The target is serine acetyltransferase from Clostridia, or possibly one domain of it.

Target sequence: MENTRKIYFKDNRKFLKYAILKEHEWYLYCFQKKLRAEEKATDIVSRFMYRLSKNRLGAKLGIYIPAGVFDEGLHIWHYGNIIVNAESKVGKNCMLHGDNCIGNNGKTEGCPIIGDNVDIGTGAKILGNIQIANGVKIGAGAVVVKSFLTENATIVGIPAKEIDRK

Starting minibinder, 82 residues: SPSYEGMSPEEREARLEELLKELKKVLKKYKKTGKVDAERYKEIQKQIAGLLDDDDRESYNQALMDELEDEGLEQILKDVNN

Structure prediction before any mutation:
Amino acid sequence: MENTRKIYFKDNRKFLKYAILKEHEWYLYCFQKKLRAEEKATDIVSRFMYRLSKNRLGAKLGIYIPAGVFDEGLHIWHYGNIIVNAESKVGKNCMLHGDNCIGNNGKTEGCPIIGDNVDIGTGAKILGNIQIANGVKIGAGAVVVKSFLTENATIVGIPAKEIDRK
Amino acid sequence: SPSYEGMSPEEREARLEELLKELKKVLKKYKKTGKVDAERYKEIQKQIAGLLDDDDRESYNQALMDELEDEGLEQILKDVNN
């Protein structure tokens, strides 16, 4: 079960103060609360209202993340230019560092299927009908256009290639 | 609200910190005992709100509701509203 407050605020004694200070973590927290509310809503009216609220804040932050793509534990480190296609699937505890695209490649059918505990570096793009293994670390600015099935591998570059880091 | 007009940013922040500390004491006592001094709670909230503009008040109120829900303390809102 996700505790969005603990994802974004390790010291919860300062939570109310951070809401007033409006650090970027506050806006990321608010976005993710709306995302999870949309996913948990049991009636059509509430779900639609949460979707609108999420999309309005998302437009302000440069984030488009549809409901149902990310499993629990998503941690967005920075907002700005995050675009995710609704047909993508991403496992638990994903880290997004900002300036990311996860979607189709514009040429073939399908979107990425990404495992658990994947760390997606700032500026990384993950495109096409590809699979990314659990624990993969994707370097900043990487363009990932093929599958990487080795758990805990580090991949970098344009196009992304696995590096041998032990 | 004009109640913080004429305060330096540092004075406003110091006062907010003090009030939030007092609120945490009230919530801790409520969690432990189920008891709250309704007038003190309302006064703390009124003074906090007086130090915030409309946008900051909205954020604060959302965060307060989230914290009360997470801690299982929503009943305090009924207990202070006689």

All structures and binding effects described here are computed, and only experiments could confirm them.

## Variant 1: position 60

The first substitution is Y to W at position 60, in the binder's third helix. The starting design, which is the incumbent, cannot be placed reliably on the target, so Y60 has no assignable contacts.

The variant ranks lower. Its placement is also uncertain, and no contact explains the cost of the larger ring.

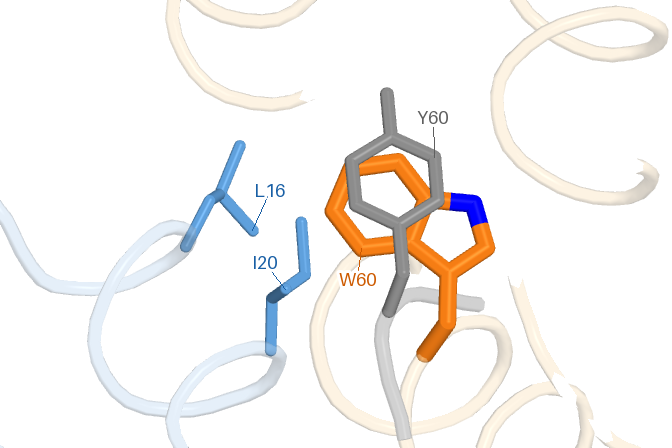
Y to W at position 60, with the old side chain in gray, the new one in orange, and target L16 and I20 in blue. Dashes in these pictures mark polar contacts in a single prediction; the text follows the consensus of the predictions, so the two can differ.

## Variant 2: position 55

D to E at position 55 lengthens an acidic side chain in helix 3 by one methylene group. The partners of D55 in the incumbent are unknown.

Predicted affinity is essentially unchanged, and the incumbent stays. E55 lies against target K22 and forms a salt bridge with it, so a plausible charge pair in a model need not mean a better design.

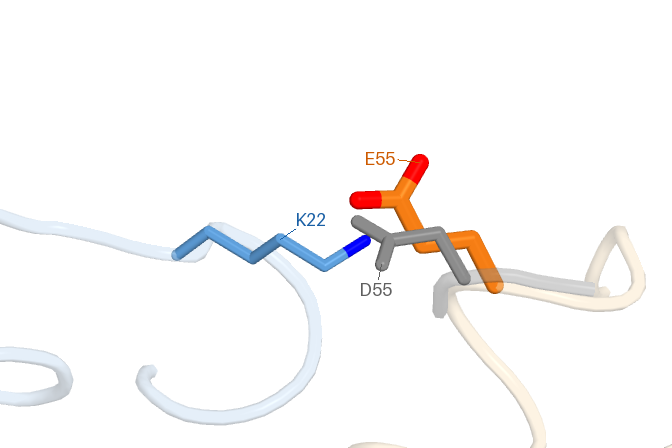
D to E at position 55, with target K22.

## Variant 3: position 67

E to D at position 67, further along helix 3, keeps the negative charge but shortens its reach. What E67 touches is unresolved.

The predicted effect is negative. D67 cannot be located on the target either, and the result suggests only that a shorter acid is no help here.

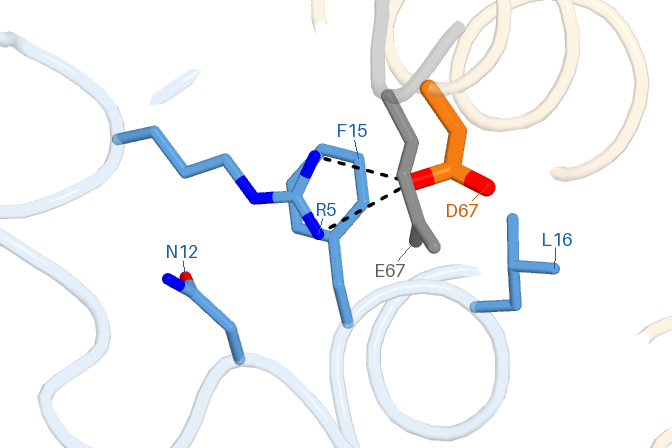
E to D at position 67, with target R5, N12, F15 and L16.

## Variant 4: position 66

The neighboring residue undergoes the opposite exchange, D to E at position 66. D66 likewise has no established partners.

Predicted affinity falls. Since the charge is conserved, the added length or flexibility may be responsible, but the modelled complex is too uncertain to show how.

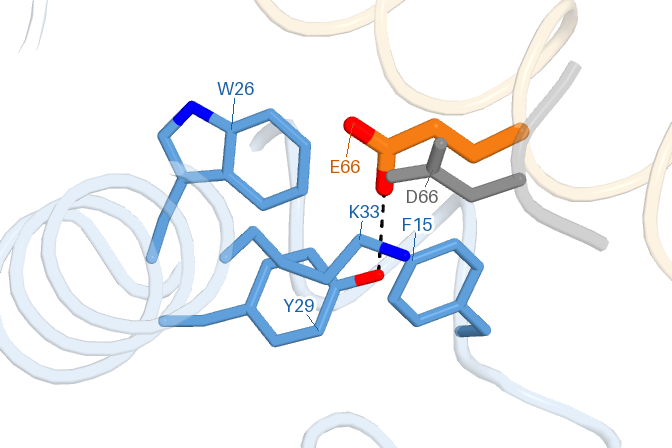
D to E at position 66, with target F15, W26, Y29 and K33.

## Variant 5: position 52

L to F at position 52 puts an aromatic ring in place of a branched aliphatic side chain in a binder loop. The leucine's contacts are undetermined.

This variant ranks lower than the incumbent and has no dependable binding geometry. Both residues are hydrophobic, which leaves size or shape as a tentative explanation.

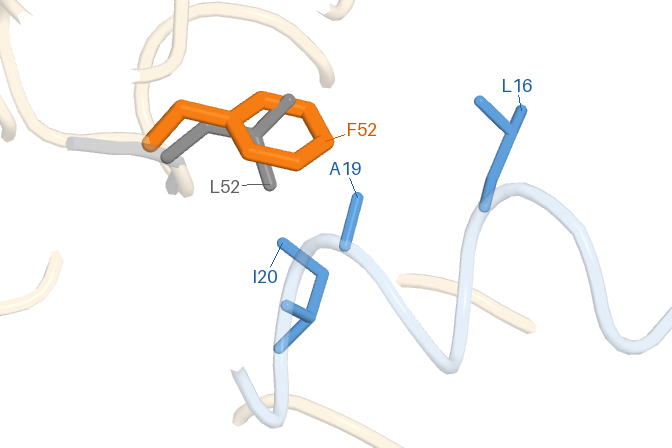
L to F at position 52, with the old binder laid onto the new pose and target L16, A19 and I20 drawn.

## Variant 6: positions 13 and 67

E to Q at position 13 neutralizes an acid in helix 1, while E to K at position 67 reverses a charge in helix 3. Neither glutamate has known contacts in the incumbent.

Predicted affinity is lower, and the binding mode remains unsettled. The pair makes the binder more positive, but the loss cannot be assigned to either substitution.

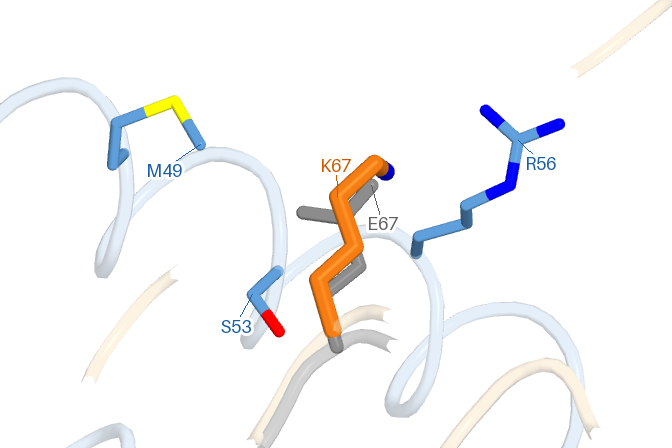
E to K at position 67, with the old binder laid onto the new pose and target M49, S53 and R56 drawn.

## Variant 7: position 24

K to D at position 24 replaces a long, positive side chain in helix 1 with a short, negative one. Where K24 sits relative to the target is uncertain.

Predicted affinity rises, and this variant becomes the incumbent. The binder now takes a well-defined position, with D24 resting against target R13. A lysine there would probably be repelled by the arginine, whereas an aspartate is electrostatically compatible. No salt bridge is modelled, so relief of repulsion may matter as much as any new attraction.

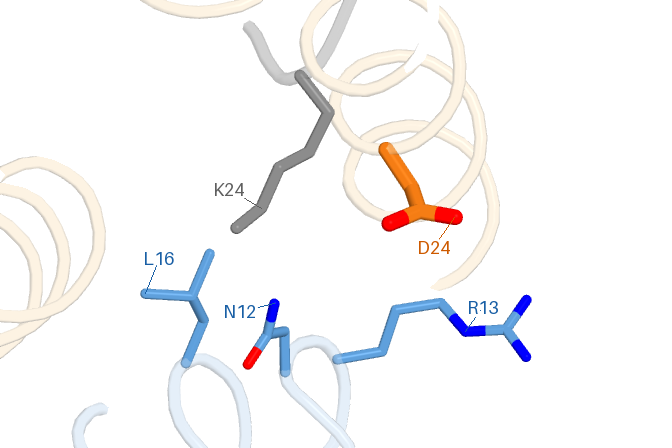
K to D at position 24, with target N12, R13 and L16.

## Variant 8: position 71

With D24 carried forward, the next substitution is E to I at position 71, in helix 3. E71 forms salt bridges with target R5 and K6 and a hydrogen bond with target N12.

The predicted effect is strongly negative, and the complex loses its defined geometry. An isoleucine side chain can make none of these polar interactions, and its short, branched shape probably offers little in exchange.

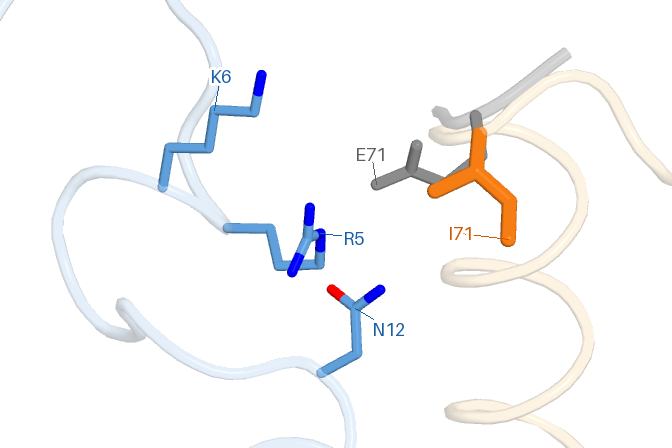
E to I at position 71, with target R5, K6 and N12.

## Variant 9: positions 13 and 16

Helix 1 receives both E to Q at position 13 and L to T at position 16. In the incumbent, binder E13 forms a salt bridge with target K17, and binder L16 lies against target I20.

The variant ranks lower, with no trustworthy placement. Glutamine gives up the charge that pairs with the lysine, and threonine offers less nonpolar surface to the isoleucine. Either or both could account for the decline.

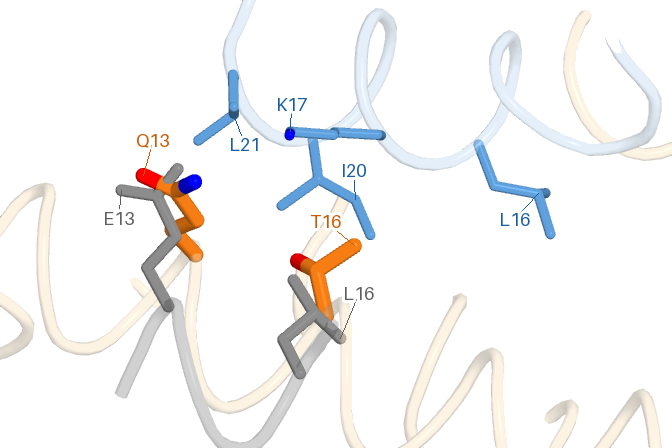
E to Q at position 13 and L to T at position 16, with target L16, K17, I20 and L21.

## Variant 10: position 60

Y to W at position 60 returns, now in the design carrying D24. Here the tyrosine is seen to rest on target L16 and I20.

Predicted affinity falls sharply, and the contacts of W60 cannot be resolved. Tryptophan is thus disfavored in both backgrounds. Its fused rings are probably too bulky for the space tyrosine fills, even though the target surface there is hydrophobic.

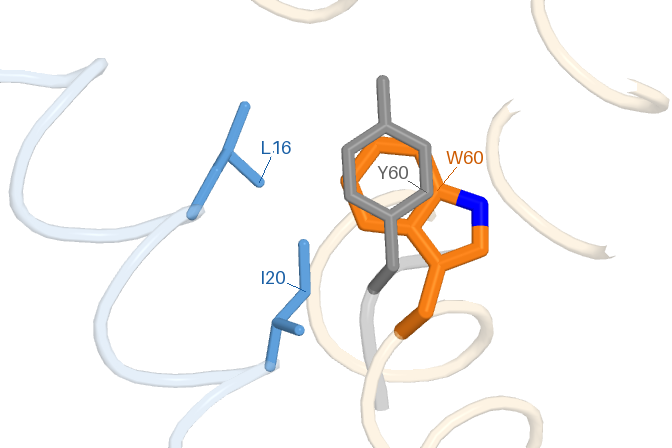
Y to W at position 60, with target L16 and I20.

## Variant 11: position 21

K to E at position 21 reverses another charge in helix 1. K21 only grazes target R13.

The variant ranks about level with the incumbent and is not retained. E21 makes similarly marginal contact with the arginine. Side chains at the edge of an interface can often turn toward water, which may explain why charge matters less here than at position 24.

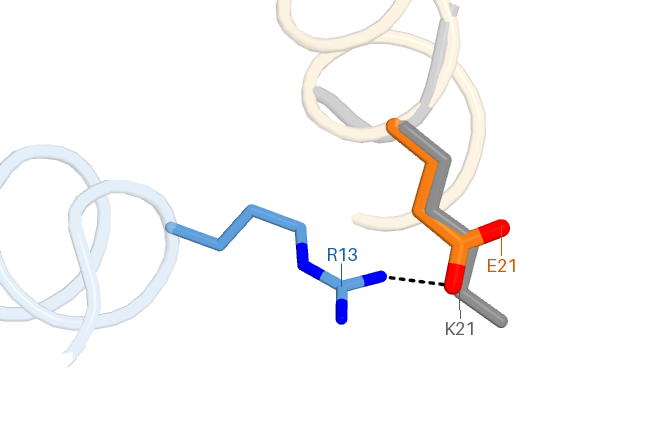
K to E at position 21, with target R13.

## Variant 12: positions 56 and 71

D to Q at position 56 is combined with E to Y at position 71, removing two acids from helix 3. D56 forms a salt bridge with target K22, while E71 pairs with target R5 and K6 and hydrogen bonds to target N12.

Predicted affinity is higher, and both substitutions join D24 in the new incumbent. Q56 contacts target I20, and Y71 lies against target R5 while keeping a hydrogen bond to N12. Elsewhere, binder S59 gains contact with target A19, and binder D24 loses contact with target R13.

Unlike isoleucine, tyrosine combines a broad packing surface with a polar tip, which may let it stand in for glutamate. Neither substitution is tested alone, however, so the gain belongs to the pair.

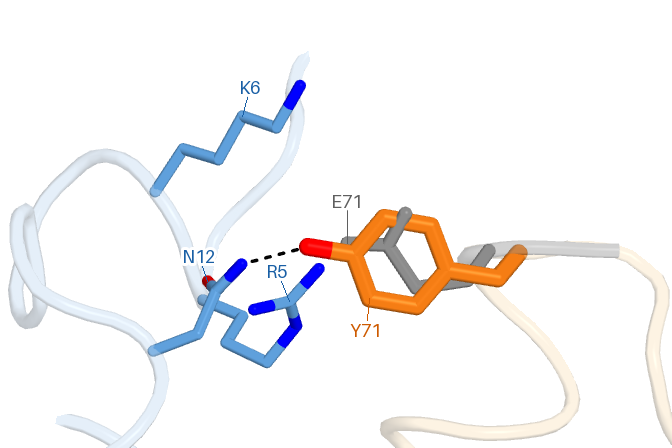
E to Y at position 71, with target R5, K6 and N12.

## Variant 13: positions 63 and 67

A to F at position 63 and E to L at position 67 add hydrophobic surface on successive turns of helix 3. A63 sits against target F15 and W26, and E67 also touches F15.

The variant ranks far lower and has no credible docking arrangement. One possible cause is that phenylalanine cannot fit where a single methyl group already meets the target's aromatic rings, although this variant alone cannot separate the two substitutions.

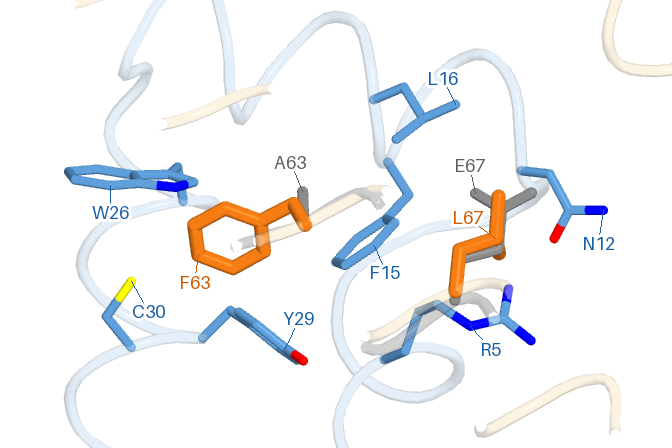
A to F at position 63 and E to L at position 67, with target residues including F15, L16, W26 and Y29.

## Variant 14: position 59

S to Y at position 59 enlarges a small residue in helix 3. The serine contacts target A19, K22 and W26 and forms a hydrogen bond with K22.

Predicted affinity is much lower, and the binder's position becomes uncertain. Tyrosine retains a hydroxyl group but holds it much farther from the backbone. It probably crowds the site and cannot reproduce the serine's hydrogen bond.

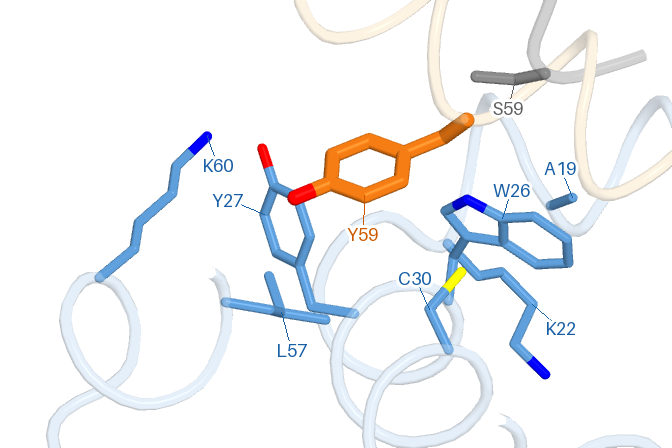
S to Y at position 59, with target residues including A19, K22, W26 and Y27.

## Variant 15: position 20

L to E at position 20 introduces an acid into helix 1. The leucine rests against target L16 and K17.

Predicted affinity falls steeply, leaving no reliable contacts for E20. Despite the nearby lysine, the position seems to need a nonpolar residue. Leucine can cover both target L16 and the hydrocarbon stem of K17, whereas a carboxylate would be costly to withdraw from water.

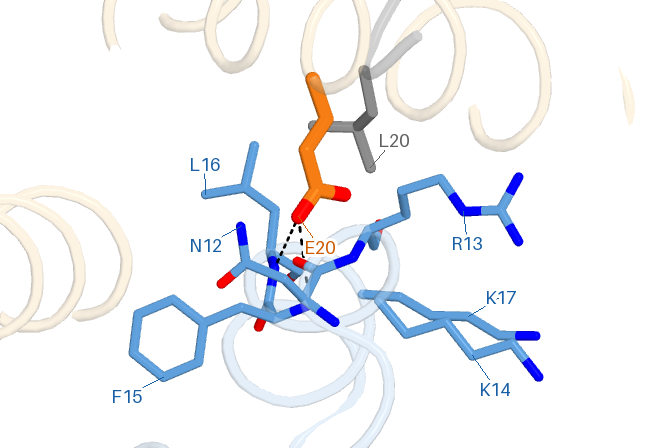
L to E at position 20, with target residues including R13, L16 and K17.

## Variant 16: position 67

E to L at position 67 is now made alone, with A63 left in place. The glutamate touches target F15 and forms no salt bridge.

This variant ranks far higher and becomes the incumbent. L67 nestles among target R5, N12, F15 and L16, and binder D24 regains contact with target R13. Leucine probably suits the nonpolar surface of F15 and L16 better than a charged residue does, consistent with the lower ranks of the variants carrying aspartate or lysine here. The result also points to F63 as the source of the loss in variant 13, where it masks a favorable substitution.

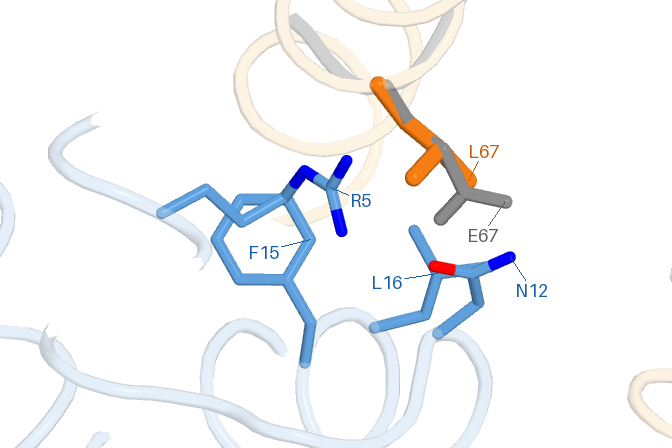
E to L at position 67, with target R5, N12, F15 and L16.

## The resulting design

Variant 16 is the best design overall and ranks far higher than the start. It carries K to D at position 24, D to Q at position 56, E to L at position 67 and E to Y at position 71, and its interface is predicted with confidence.

Final sequence: SPSYEGMSPEEREARLEELLKELDKVLKKYKKTGKVDAERYKEIQKQIAGLLDDDQRESYNQALMDLLEDYGLEQILKDVNN

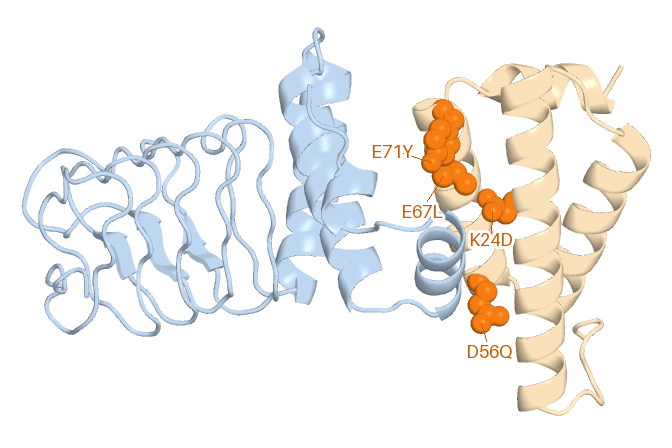
The whole final complex, with the target in pale blue, the binder in pale orange and the side chains that differ from the start as orange spheres.

## What the predictions favor

The predictions favor a binder that covers the target's nonpolar F15, L16, A19, I20 and W26 with closely fitted side chains. Leucine at binder position 67 has the clearest support, and L20 and Y60 both fare much better than their tested replacements. Binder L16, L52 and Q56 complete the packing around target I20. Near target W26, small residues are preferred: serine at position 59 and alanine at position 63.

Around this center the target is positively charged, and the models pair it largely with acids. Binder D24 meets target R13, while binder E13 and E17 form salt bridges with target K17, D55 with target K22, and D70 with target R5, though the individual worth of these bridges is not established. Binder D66 hydrogen bonds to target Y29. At position 71, the favored side chains can hydrogen bond to target N12, with tyrosine preferred when accompanied by Q56.

The predictions argue against bulky rings at positions 59 and 63, tryptophan at 60, an acid at 20, charge at 67, lysine at 24 and isoleucine at 71. They also disfavor Q13 together with T16 and, in the starting background, F52 and E66. Negative charge is not a general remedy, since it makes little difference at position 21, and at the center of the interface predicted affinity appears to depend on nonpolar side chains of the appropriate size.